# A minibinder against a bacterial DNA base-flipping protein

The target was a DNA base-flipping protein from bacteria.

Target sequence: MSEVDNFRQRVFQILAAIPEGQVTTYGDVAKLAGSPRAARQVGGVLKKLPEGSTLPWYRVVNRHGEISLQGEDFKRQRQALLAEGIIFQKGKIDLLKYGWKL

Starting binder sequence: PPPSAERQIRTLMKIYKMVGKDMSPEELRRMKKIFKKFIRRILAAARGEEESEEDEDEDDELFERFLRQ

Predicted starting complex, target first:
């Protein structure tokens, strides 16, 4: 497999491990995938997930605890997180409370 | 460590093994360093404490213990 495919597969493996009711950040996913500076590339991988994917892409937020997506994708992510019992305060998730401790 | 922290560390070690399958020994050393920081984060959270600056030998011991599980 190419290095791009290897990174993508590592991101998928990490996503599958995030528990319901917890979130992590693009930066932490990049670190766990072995490429600590690749947070933007994590975002690219998540954006290209096939329709119908069951991977919990919605459990990844930015370093401020915010949803970085817009429009319909923002609504989908927010609804999925609310359904898992995560509370937003002024558009932010408290990463100390809901952050993936792993 | 408490049972929930042990489960979290086991999950972390599963990720380490799966992510590291295609990595060189040098890459795995860098990954080990990153994953030891996550173990400290898990343990600090279980105690209700901030992450401490930890002893490298102690961190290695914990990592290797869980890697063998």
């Amino acid at each position: 497999m190419s290095e791009v495919d290897n990174f993508r597969q590592r991101v998928f493996q990490i996503l599958a491990a995030i528990p319901e009711g917890q979130v992590t950040t693009y930066g932490d996913v990049a670190k766990l995938a072995g490429s600590p500076r690749a947070a933007r590339q994590v975002g690219g991988v998540l954006k290209k997930l096939p329709e119908g994917s069951t991977l919990p892409w919605y459990r990844v937020v930015n370093r401020h605890g915010e949803i970085s997506l817009q429009g319909e994708d923002f609504k989908r992510q927010r609804q999925a997180l609310l359904a898992e019992g995560i509370i937003f305060q002024k558009g932010k998730i408290d990463l100390l409370k809901y952050g993936w401790k792993l | 460590p408490p049972p929930s922290a042990e489960r979290q560390i086991r999950t972390l070690m599963k990720i380490y093994k799966m992510v590291g399958k295609d990595m060189s020994p040098e890459e795995l050393r860098r990954m080990k360093k990153i994953f030891k920081k996550f173990i400290r984060r898990i343990l600090a959270a279980a105690r209700g404490e901030e992450e401490s600056e930890e002893d490298e030998d102690e961190d290695d011991e914990l990592f290797e213990r869980f890697l063998r599980q």

Every structure and outcome here reflects a computed view of the interface, and none was measured in a laboratory.

## Helix 2 and the preceding loop

The first variant, Phe35→Trp in the binder's second helix, was predicted to be deleterious. Both rings rested on target Leu32, but with tryptophan present, binder Ile42 lost touch with target Leu102. The larger ring gained no new partner and may have shifted the helix. The starting design remained the incumbent, the best so far.

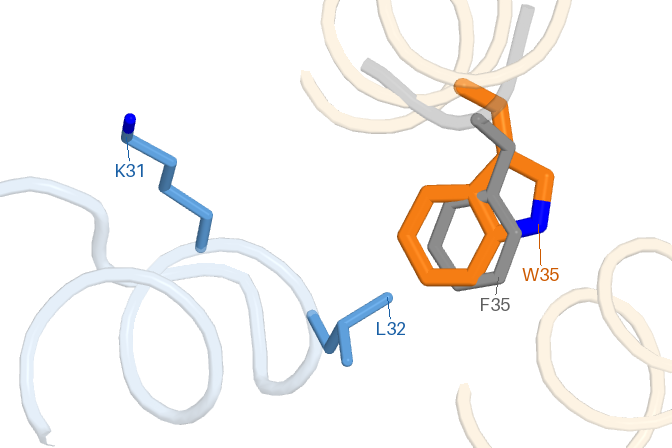
Phe35→Trp beside target Lys31 and Leu32, with the old side chain in gray, the new one in orange and target residues in blue. Dashes in these pictures mark polar contacts in a single prediction; the text counts only contacts that most of the models share.

With Met23→Tyr, in the binder's loop, the modelled interaction got weaker. Methionine had lain against target Arg10, whereas tyrosine could not be placed reliably. A flexible chain may fit beside that arginine more easily than a rigid ring.

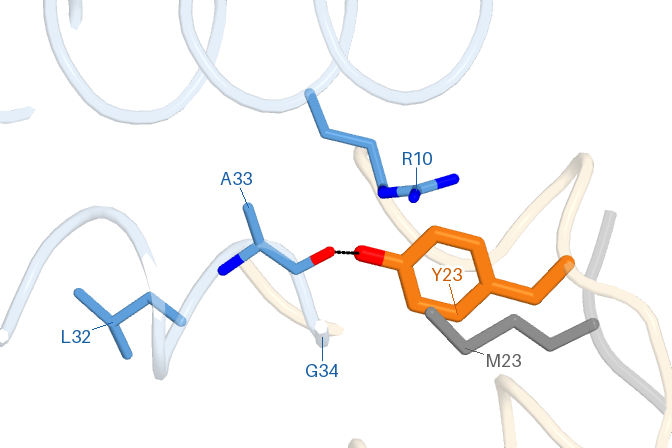
Met23→Tyr with target Arg10, Leu32, Ala33 and Gly34.

The calculation also disfavored Ile34→Trp in helix 2. Isoleucine had fitted against target Lys31 and Pro36, while the position of tryptophan was uncertain. The indole was possibly too bulky for this spot.

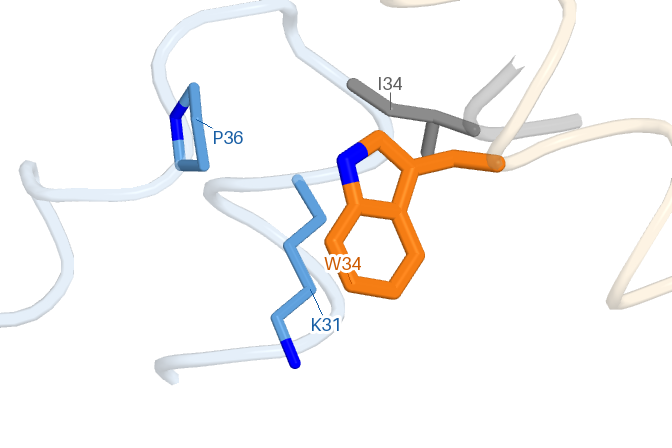
Ile34→Trp with target Lys31 and Pro36.

Back in the loop, Met23→Glu was expected to reduce affinity sharply. Although glutamate could in principle pair with target Arg10, it found no well-defined position. Together with the tyrosine result, this suggested that methionine served as a pliable, nonpolar partner for the arginine's hydrocarbon stem.

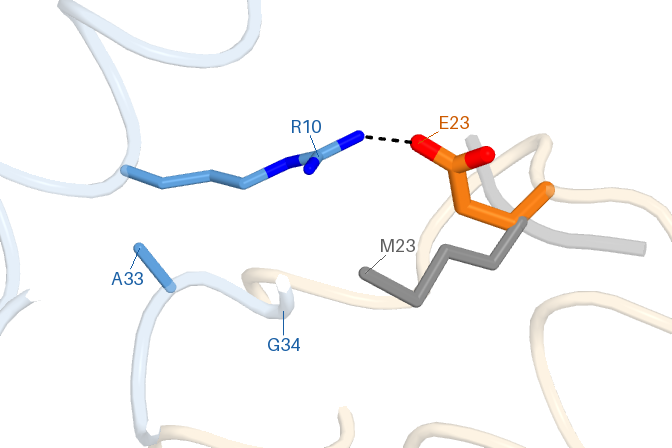
Met23→Glu with target Arg10, Ala33 and Gly34.

## The faces of the binder's helices

Combining Met18→Tyr in helix 1 with Met31→Tyr in helix 2 weakened the modelled interaction. Binder Tyr18 kept the contact with target Gln13. Binder Tyr31 stayed against target Gly34 and traded Ala33 for Leu32, hydrogen-bonding to its backbone. Elsewhere, binder Asp22 lost its hydrogen bond to target Asn6 and its salt bridge with Arg10, and binder Gln8 left target Leu102. These losses may have outweighed the new bond, though neither replacement could be blamed individually.

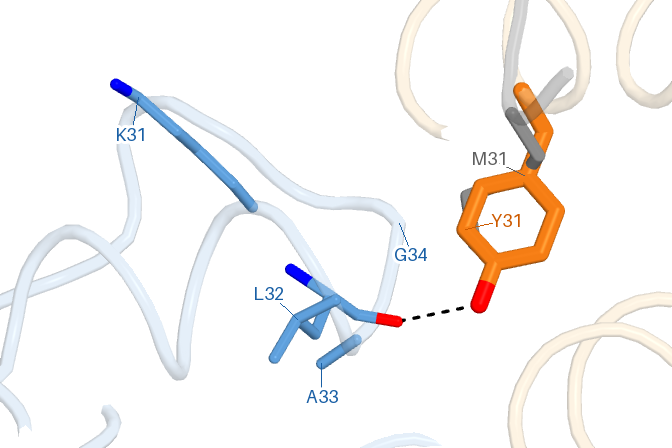
Met31→Tyr with target Lys31, Leu32, Ala33 and Gly34.

Phe38→Ser, in helix 2, was predicted to be deleterious. The phenyl ring had spanned target Asp28, Lys31, Leu32 and Leu102. Serine had no dependable placement and was presumably too small and polar to cover that surface.

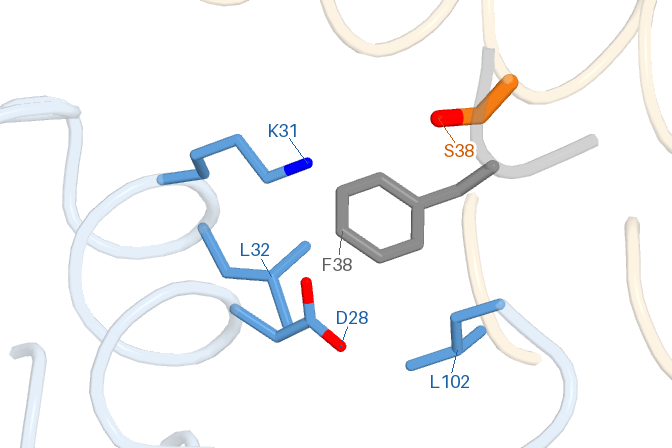
Phe38→Ser with target Asp28, Lys31, Leu32 and Leu102.

A variant pairing Leu12→Phe in helix 1 with Ile34→Lys in helix 2 was strongly disfavored by the calculation. Binder Leu12 had touched target Leu102, and binder Ile34 had met target Lys31 and Pro36. Neither new side chain was located with certainty. Crowding by the ring or repulsion between the lysines could have contributed, but their effects were not separated.

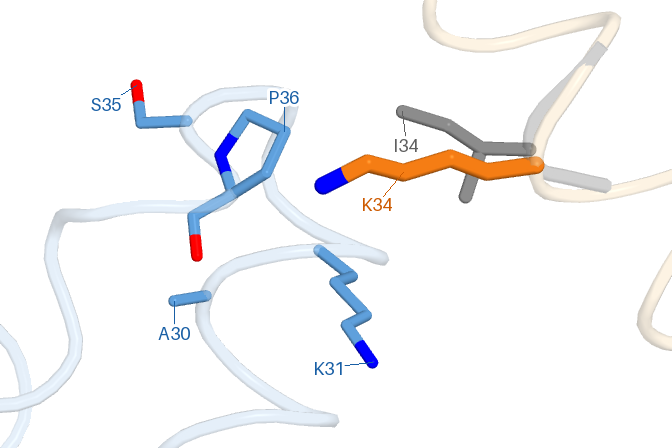
Ile34→Lys, with the variant laid onto the earlier design's pose, beside target Ala30, Lys31, Ser35 and Pro36.

Ile15→Leu, in helix 1, was expected to enhance affinity, and this variant became the incumbent. Both isomers leaned on target Trp100, so the contacts alone did not explain the gain. Leucine generally suits a helix better than β-branched isoleucine, which may have helped.

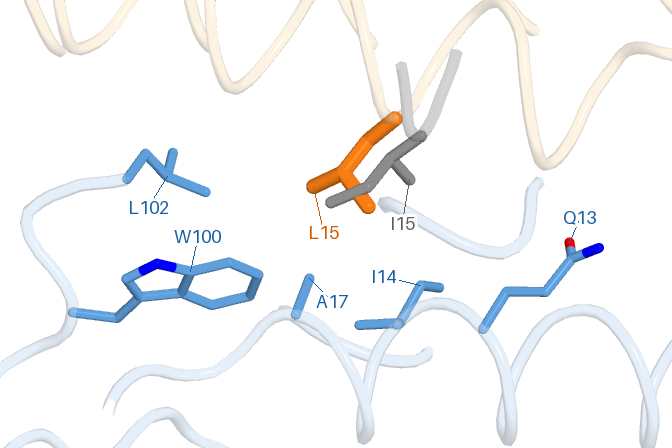
Ile15→Leu with target Gln13, Ile14, Ala17, Trp100 and Leu102.

In helix 3, Phe66→Tyr was predicted to be neutral and was not retained. Neither ring made lasting contact with the target, so the added hydroxyl apparently had nothing to engage.

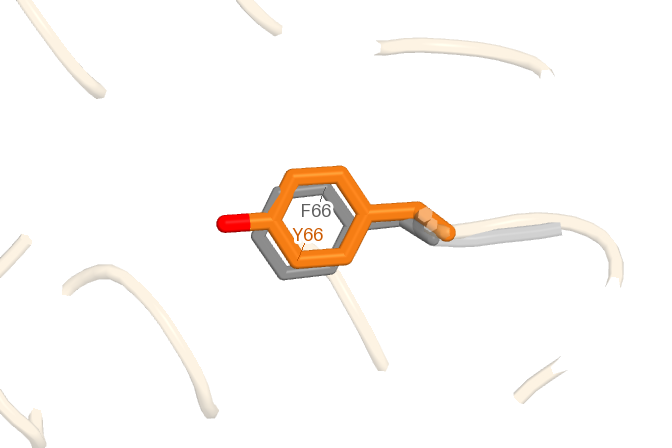
Phe66→Tyr, with no target residue near enough to be drawn.

Phe38→Leu made the modelled interaction much weaker. The incumbent's ring had covered target Asp28, Lys31 and Leu32, but leucine only grazed Leu32 and Leu102. Binder Arg41 lost its salt bridge with target Asp28, and binder Gln8 and Met31 parted from target Lys101 and Gly34, respectively. A new salt bridge between binder Glu27 and target Arg10 did not compensate. Hydrophobicity alone seemed insufficient at position 38.

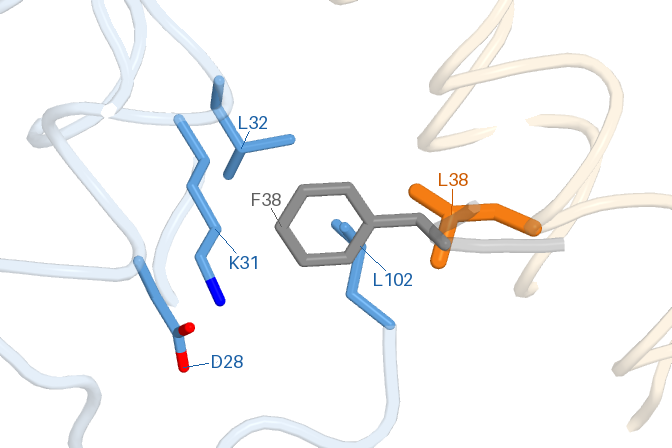
Phe38→Leu with target Asp28, Lys31, Leu32 and Leu102.

## Around target Glu3, Asp28 and Leu32

Glu27→Ile, early in helix 2, was expected to reduce affinity greatly. Glutamate had sat near the similarly charged target Glu3, yet removing that apparent repulsion left an isoleucine with no reliable position. The contacts did not account for this result.

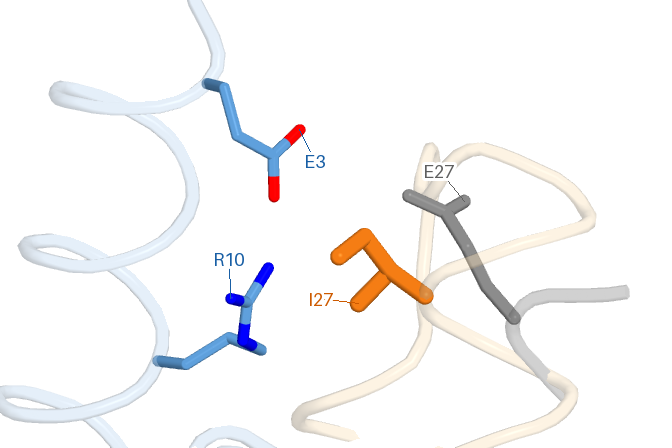
Glu27→Ile with target Glu3 and Arg10.

The calculation strongly favored Phe35→Tyr, which joined Leu15 in the incumbent. The ring still rested on target Leu32 and now also made a hydrogen bond to that residue's backbone. Unlike tryptophan, tyrosine apparently preserved the fit of phenylalanine while bringing a hydroxyl within reach of the target's main chain.

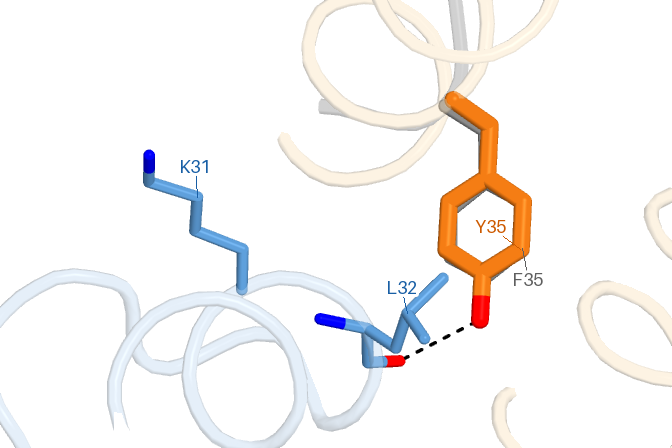
Phe35→Tyr with target Lys31 and Leu32.

Together, Val19→Asn in helix 1 and Phe38→Met were predicted to be highly deleterious. Valine had touched target Arg10, Ile14 and Ala33, of which asparagine kept only Arg10. Methionine held on to target Lys31 and Leu32 but not Asp28. Binder Arg41 lost its salt bridge with that aspartate and lay near the positive charge of target Lys31. Both replacements plausibly eroded the packing, in unknown shares.

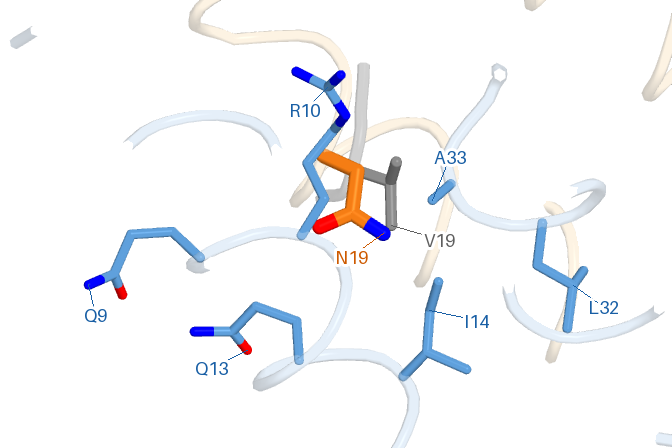
Val19→Asn with target Gln9, Arg10, Gln13, Ile14, Leu32 and Ala33.

Arg30→Glu with Phe38→Tyr, both in helix 2, left the modelled interaction about the same, and the incumbent stood. Binder position 30 had no persistent partner before or after. Binder Tyr38 stayed against target Lys31 and Leu32 and hydrogen-bonded to Asp28, while binder Arg41 lost its salt bridge to the same aspartate. One polar interaction may simply have replaced another.

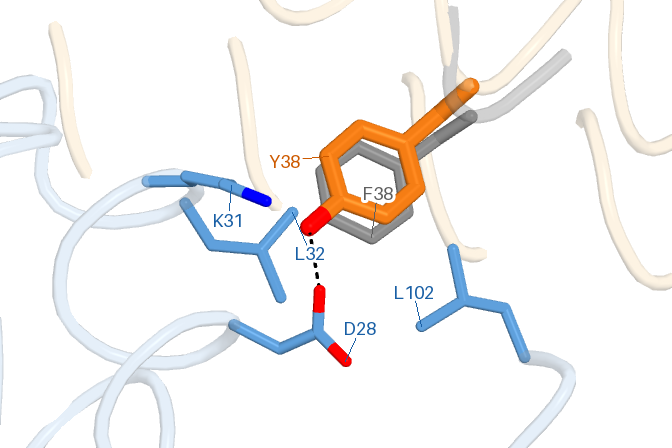
Phe38→Tyr with target Asp28, Lys31, Leu32 and Leu102.

Lower affinity was predicted for Phe38→Asn. Asparagine maintained none of the ring's contacts with target Asp28, Lys31 and Leu32, and the salt bridge from binder Arg41 disappeared again. Only the variant with tyrosine had matched phenylalanine here, which pointed to a preference for an aromatic ring.

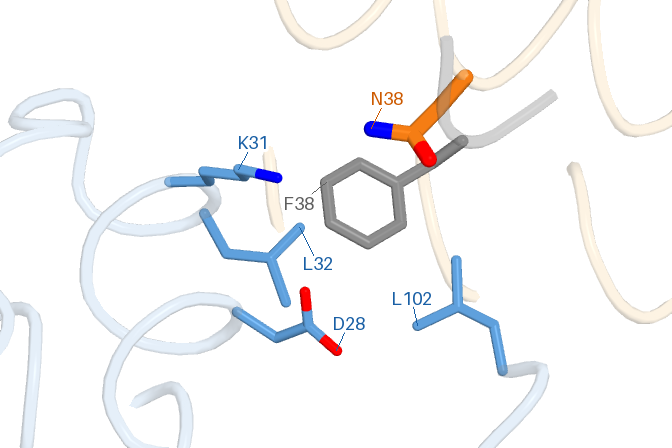
Phe38→Asn with target Asp28, Lys31, Leu32 and Leu102.

## The helical turns flanking the binder's loop

The combination of Met18→Leu and Met31→Leu was predicted to be beneficial, and both were carried forward. Binder Leu18 remained against target Gln13. Binder Leu31 only brushed target Leu32, Ala33 and Gly34, whereas methionine had pressed on Gly34. Farther away, binder Arg41 gained a hydrogen bond to the backbone of target Leu102. The leucines may have let the helices settle better than tyrosines had at these positions, but neither could be credited alone.

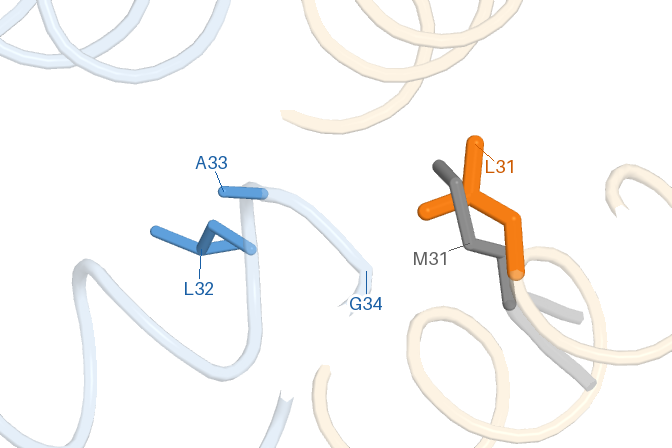
Met31→Leu with target Leu32, Ala33 and Gly34.

The calculation was indifferent to Arg29→Tyr in helix 2, so the incumbent was kept. Neither side chain engaged the target consistently, which probably explained why losing the charge mattered little.

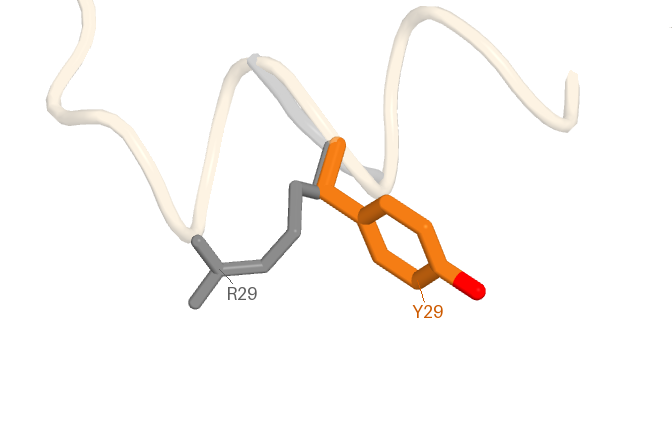
Arg29→Tyr, with no target residue close enough to be shown.

Tyr16→Phe, in helix 1, was expected to leave affinity essentially unchanged and was not adopted. Neither ring had a stable contact with the target. The hydrogen bond from binder Arg41 to the backbone of target Leu102 was lost, suggesting that it contributed little by itself.

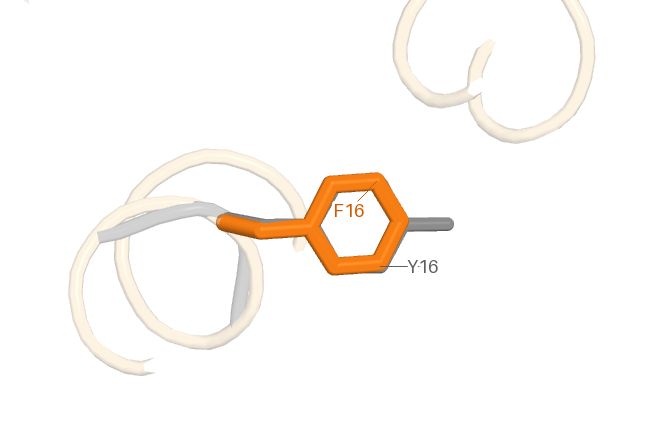
Tyr16→Phe, with no target residue within drawing range.

## The resulting interface

The best design overall carried Ile15→Leu, Met18→Leu, Met31→Leu and Phe35→Tyr. Its modelled interaction was far stronger than that of the starting design, and its interface was predicted with confidence.

Final binder sequence: PPPSAERQIRTLMKLYKLVGKDMSPEELRRLKKIYKKFIRRILAAARGEEESEEDEDEDDELFERFLRQ

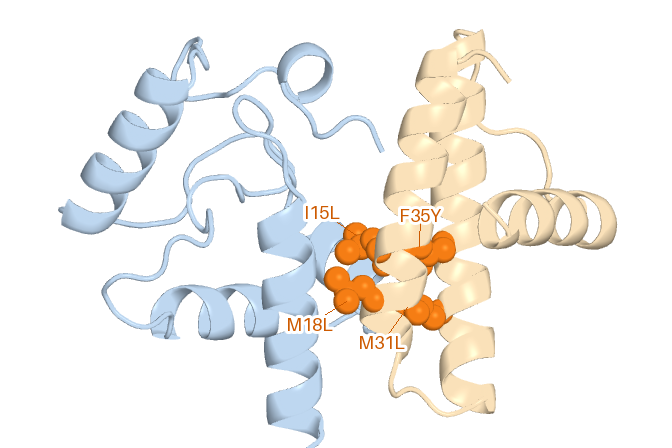
The whole final complex, with the target in pale blue, the binder in pale orange and the side chains that differ from the start as orange spheres.

The predictions favored a largely nonpolar binder face with a few well-placed polar groups. On helix 2, they preferred tyrosine at position 35, bonded to the backbone of target Leu32, and an aromatic ring at 38 over target Lys31 and Leu32. Alongside these, binder Ile34 met target Pro36, binder Arg41 paired with target Asp28, and binder Ile42 touched target Leu102.

On helix 1, they favored leucine at 15, against target Ile14, Ala17 and Trp100, flanked by the binder's aliphatic Leu12 and Val19. Leucines at binder positions 18 and 31 were favored as a pair, and flexible methionine at 23 was preferred beside target Arg10.

The calculations argued against nonaromatic residues at binder position 38, tryptophan at 34 or 35, tyrosine or glutamate at 23, paired tyrosines at 18 and 31, and isoleucine in place of Glu27. A new hydrogen bond was most clearly favored when it came with the surrounding packing and salt bridges left intact.